Reading mutations in a minibinder for Staphylococcus aureus TRAP

The target is the ABM domain of the signal transduction protein TRAP from Staphylococcus aureus. Its site lies mostly on beta strands, where aromatic side chains sit alongside positively charged ones.

Target sequence: FYCAIFIPSTEDHAYQLEKKLISVDDNFRNFGGFKSYRLLRPAKGTTYKIYFGFADRHAYEDFKQSDAFNDHFSKDALSHYFGSSGQHSSYF

Starting binder, 80 residues: MNENYPIKDPRARRLFRAILRLFREINRRGKGTVRYVIRGGYLYIYWRRPDGKLNVMEVDLDYVEELEVTVEVFRSVLAQ

All structures and binding effects here are computed, not measured. Each mutant is compared with the parent sequence, the best design so far, and every mutation is in the binder.

Would p.Gly41Trp + p.Glu58Leu be expected to raise or lower binding?

Prediction: Neither, so the parent sequence stays. In a binder loop, Trp41 rests against target Lys44, which glycine only grazed, but neighbouring binder Tyr42 loses that contact. Strand position 58 keeps its hydrogen bond to target Lys49, a backbone interaction that does not need glutamate.

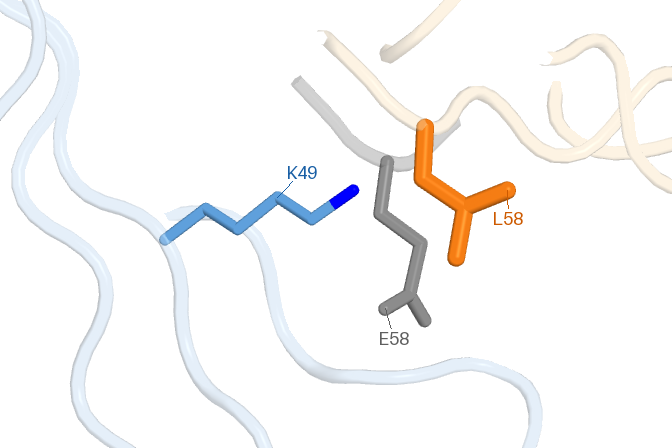
Binder p.Glu58Leu beside target Lys49, with the old side chain gray, the new one orange and target residues blue. The close-ups each come from a single predicted structure, whose polar contacts are dashed; some don't hold up in repeat predictions, and the text doesn't count them.

Is the p.Tyr63Asn + p.Val73Ile mutant a weaker or stronger partner?

Prediction: Apparently neither, and it is set aside. Binder Asn63 preserves the loop's hydrogen bond to the backbone of target Arg41 but gives up tyrosine's packing against target Leu40. In the binder's second helix, Ile73 meets the same target rings as valine: Tyr2, Tyr51 and Phe92.

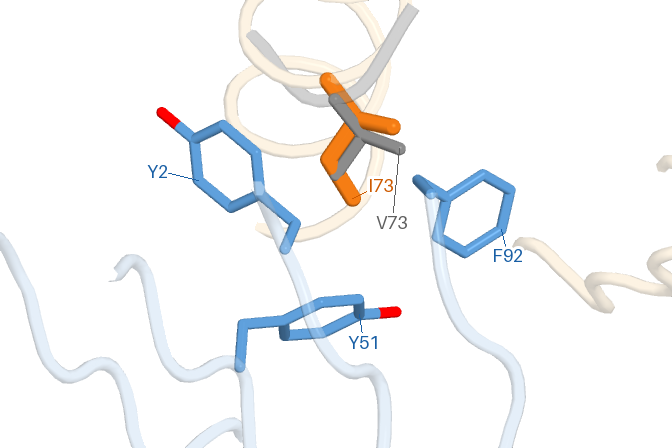
Binder p.Val73Ile with target Tyr2, Tyr51 and Phe92.

Could you tell me whether p.Ile19Val + p.Lys53Arg + p.Val69Ile weakens or strengthens binding?

Prediction: It probably weakens it, so the parent sequence stands. Binder positions 19 and 53 make no lasting target contact before or after. On the second helix, Ile69 keeps target Tyr51 but trades target Arg38 for Tyr2. The salt bridge from binder Asp60 to target Lys44 also disappears, though no single cause is clear.

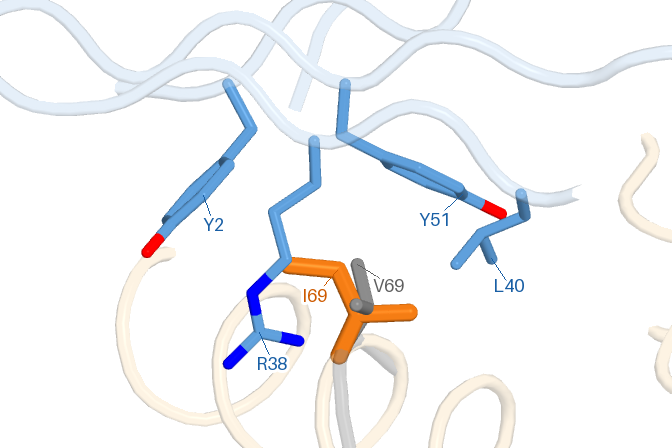
Binder p.Val69Ile with target Tyr2, Arg38, Leu40 and Tyr51.

Is p.Tyr42Asp + p.Glu65Tyr + p.Val69Met neutral for binding?

Prediction: No, it is detrimental and is dropped. The binder's helix gains contacts, Tyr65 with target Arg38 and Met69 with target Tyr2. However, the short Asp42 on its second strand hardly reaches target Lys44, where tyrosine packed, and binder Asp60 loses its bridge to that lysine. Binder Phe74 also leaves target Phe92. Together these losses may outweigh the gains.

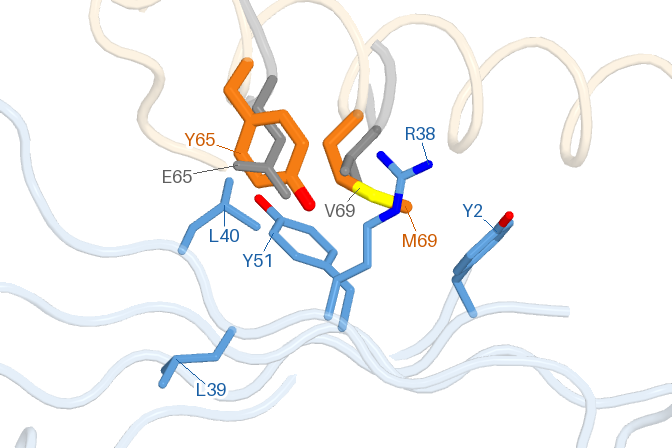
Binder p.Val69Met + p.Glu65Tyr with target Tyr2, Arg38, Leu40 and Tyr51.

What happens to binding with p.Arg29Lys + p.Val73Ile + p.Phe74Trp?

Prediction: It likely stays put, as does the parent sequence. Binder position 29, in the first helix, has no steady hold on the target with either side chain. Binder Ile73 keeps valine's three aromatic partners, and Trp74 lies against target Phe92 as phenylalanine did, so the added bulk finds no new partner.

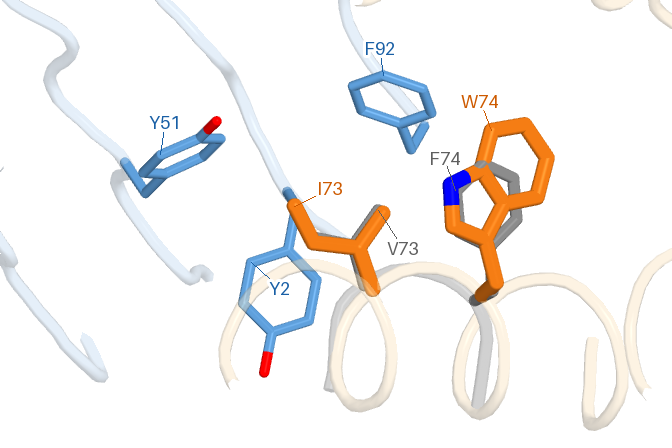
Binder p.Val73Ile + p.Phe74Trp with target Tyr2, Tyr51 and Phe92.

Which direction does binding move with p.Asn55Met + p.Val77Ile?

Prediction: Sharply downward, and the mutant is discarded. In the parent sequence, Asn55 on the third strand touches target Ser90 and Phe92 and hydrogen bonds to the backbone of target Tyr91. Binder Val77 also meets target Phe92. Methionine lacks asparagine's bonding amide, and isoleucine might crowd the ring, but these are guesses because the mutant cannot be placed reliably on the target.

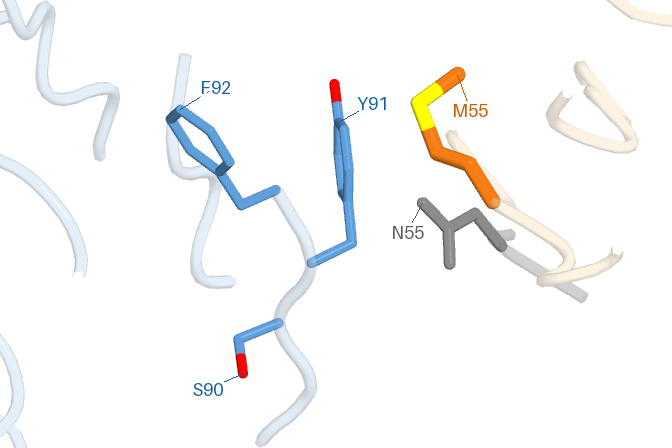
Binder p.Asn55Met with target Ser90, Tyr91 and Phe92.

Would p.Trp47Val + p.Glu58Gly be expected to raise or lower binding?

Prediction: Most likely neither, so nothing is carried forward. On the binder's second strand, the much smaller Val47 still reaches target Phe92. Binder Gly58 retains the backbone bond to target Lys49, again suggesting that this side chain matters little.

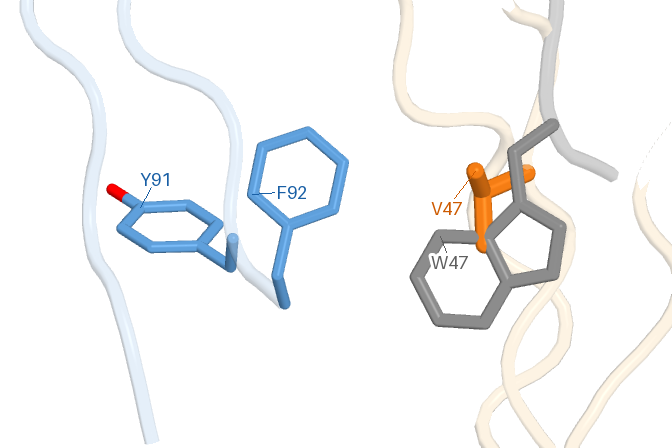
Binder p.Trp47Val with target Tyr91 and Phe92.

Is the p.Val56Pro + p.Val69Ile + p.Val73Ile mutant a weaker or stronger partner?

Prediction: Stronger, it appears, and it becomes the parent sequence. Binder Pro56 keeps the backbone bond to target Ser90, and its ring may stiffen the third strand. Binder Ile69 adds target Leu40 to its contacts with Arg38 and Tyr51, while binder Ile73 keeps its aromatic partners. Both isoleucines appear in earlier mutants that bring no gain, which points to proline or the combination without isolating either.

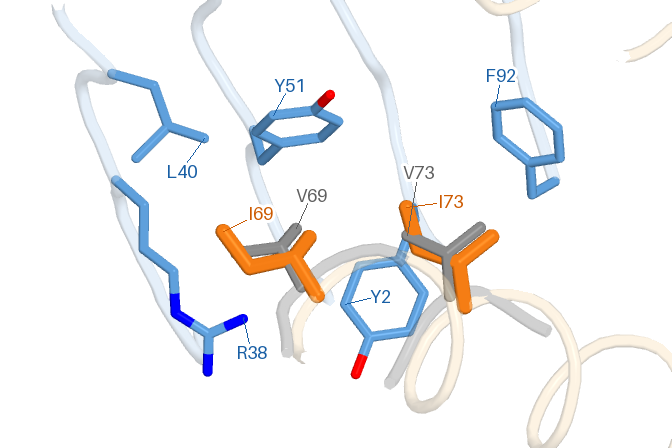
Binder p.Val73Ile + p.Val69Ile with target Tyr2, Arg38, Leu40, Tyr51 and Phe92.

Could you tell me whether p.Leu15Tyr + p.Trp47Phe + p.Phe74Trp weakens or strengthens binding?

Prediction: It strengthens it, and all three mutations are kept. Binder position 15 stays off the interface. Binder positions 47 and 74 still both meet target Phe92, and swapping their large and small rings may improve the fit. Elsewhere, binder Asp51 gains a salt bridge to target Arg57, and binder Lys53 settles against target Tyr91. The credit cannot be divided.

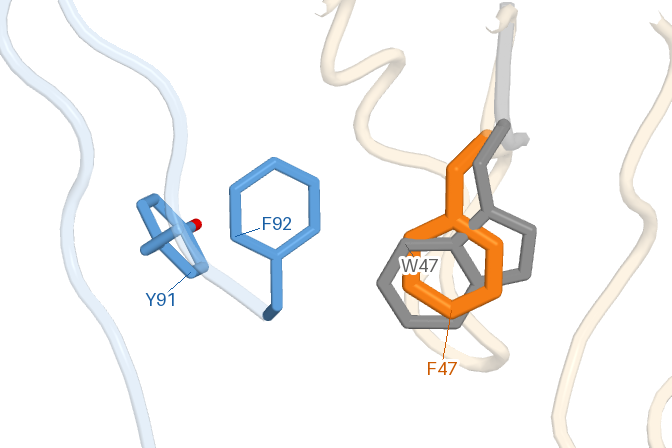
Binder p.Trp47Phe with target Tyr91 and Phe92.

Is p.Phe16Tyr + p.Ile19Val + p.Lys53Arg neutral for binding?

Prediction: Yes, roughly, and the parent sequence is retained. Positions 16 and 19 in the binder's first helix form no stable target contacts. Binder Arg53 stays against target Tyr91 and adds a hydrogen bond to the backbone of target Ser89. Binder Asp60 loses its bridge to target Lys44, so that loss does not always bring a predicted penalty.

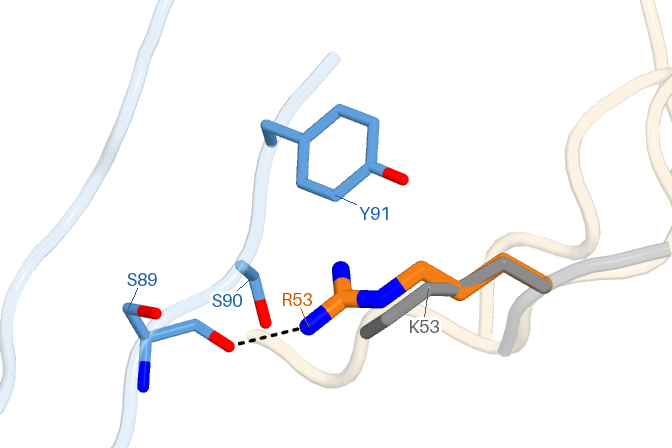
Binder p.Lys53Arg with target Ser89, Ser90 and Tyr91.

What happens to binding with p.Arg49Gly + p.Glu66Gln?

Prediction: It likely goes up, making this the parent sequence. Binder Arg49 leaned on target Tyr91 but held a positive charge near target Arg57; glycine removes both features from the second strand. On the binder's helix, Gln66 forfeits the salt bridge to target Lys49 yet still packs against target Leu40 and Lys49 and hydrogen bonds to target Tyr51. Relief of repulsion is a plausible reason, although neither mutation is tested alone.

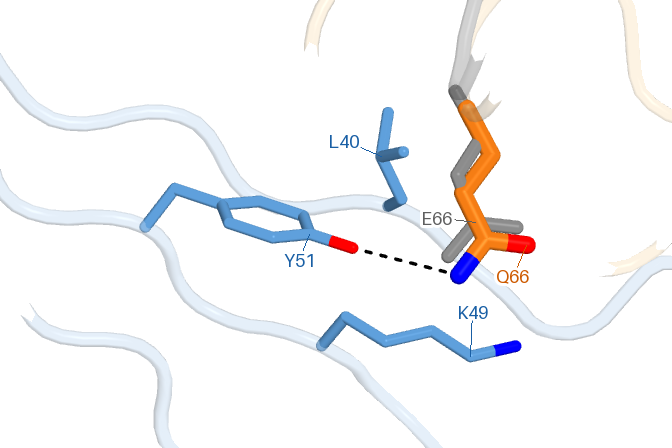
Binder p.Glu66Gln with target Leu40, Lys49 and Tyr51.

Which direction does binding move with p.Pro56Thr + p.Asp62Gln + p.Tyr63Val?

Prediction: Steeply downward, so none is kept. Binder Thr56 preserves the backbone bond to target Ser90 but lacks proline's rigidity. In the binder's loop, neutral Gln62 loses the salt bridge to target Lys44, and Val63 keeps only target Ala43, giving up Leu40 and the Arg41 backbone. Binder Tyr42 and Asp60 also lose contacts with target Lys44. A loosened grip on this target loop may explain the fall.

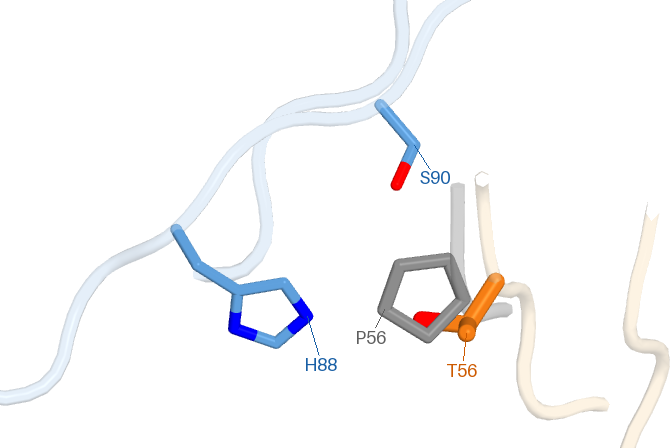
Binder p.Pro56Thr with target His88 and Ser90.

Would p.Phe47Trp + p.Asp51Val + p.Ile73Met be expected to raise or lower binding?

Prediction: Lower it greatly, leaving the parent sequence in place. No dependable model of the complex emerges, so only the old contacts offer clues. Binder Val51 cannot form aspartate's salt bridge to target Arg57, and the longer Met73 may fit poorly among target Tyr2, Tyr51 and Phe92. Binder Trp47 meets target Phe92 in earlier designs, making it a less obvious suspect, though here it shares that ring with binder Trp74.

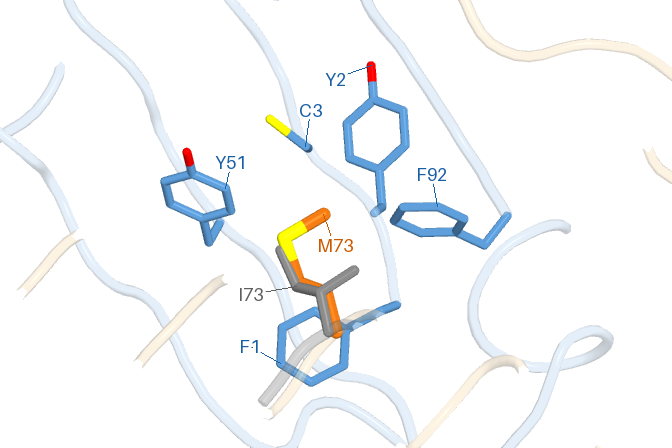
Binder p.Ile73Met with target Tyr2, Tyr51 and Phe92.

Is the p.Asp51Trp + p.Asn55Gln mutant a weaker or stronger partner?

Prediction: Much weaker, it appears, and it is not adopted. Its position on the target is uncertain. Binder Trp51 removes the loop charge that paired with target Arg57, while binder Gln55 carries its amide one carbon farther out, perhaps spoiling the bond to the backbone of target Tyr91. Every mutant altering either position fares very poorly, but always alongside other mutations.

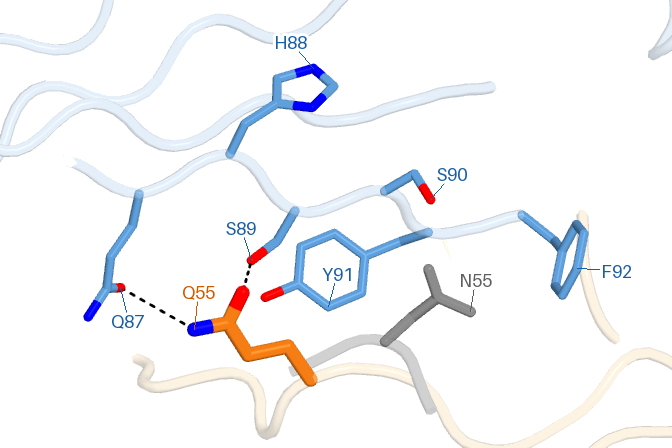
Binder p.Asn55Gln with target Ser90, Tyr91 and Phe92.

The best design overall carries p.Leu15Tyr + p.Trp47Phe + p.Arg49Gly + p.Val56Pro + p.Glu66Gln + p.Val69Ile + p.Val73Ile + p.Phe74Trp. Its interface is modelled with confidence, and it is predicted to bind far better than the starting binder.

Final sequence: MNENYPIKDPRARRYFRAILRLFREINRRGKGTVRYVIRGGYLYIYFRGPDGKLNPMEVDLDYVEQLEITVEIWRSVLAQ

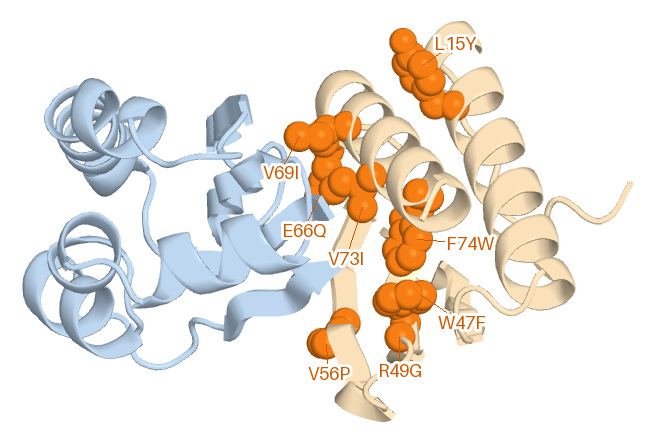
The whole final complex, with the target pale blue, the binder pale orange and side chains that differ from the start as orange spheres.

The predictions favor a binder that covers the target's aromatic rings with hydrophobic side chains. Binder Phe47, Met57, Ile73, Trp74 and Val77 gather around target Phe92, while the branched Ile69 and Ile73 cover target Tyr51. Along target residues 90 to 92, they favor the short amide of binder Asn55 followed by Pro56. Near target Leu40, they favor binder Tyr63 and Gln66, which both pack and hydrogen bond, although asparagine at 63 is tolerated in one mutant. Binder position 58 accepts very different side chains.

Around this core, the predictions favor acids facing the target's positive charges: binder Asp51 at target Arg57, binder Asp60 and Asp62 at target Lys44, and binder Glu68 at target Arg38. As far as grouped mutations can show, they argue against arginine at binder position 49, against replacing binder Asp51 or Asn55, and against stripping several contacts from target Lys44 and its neighbours at once.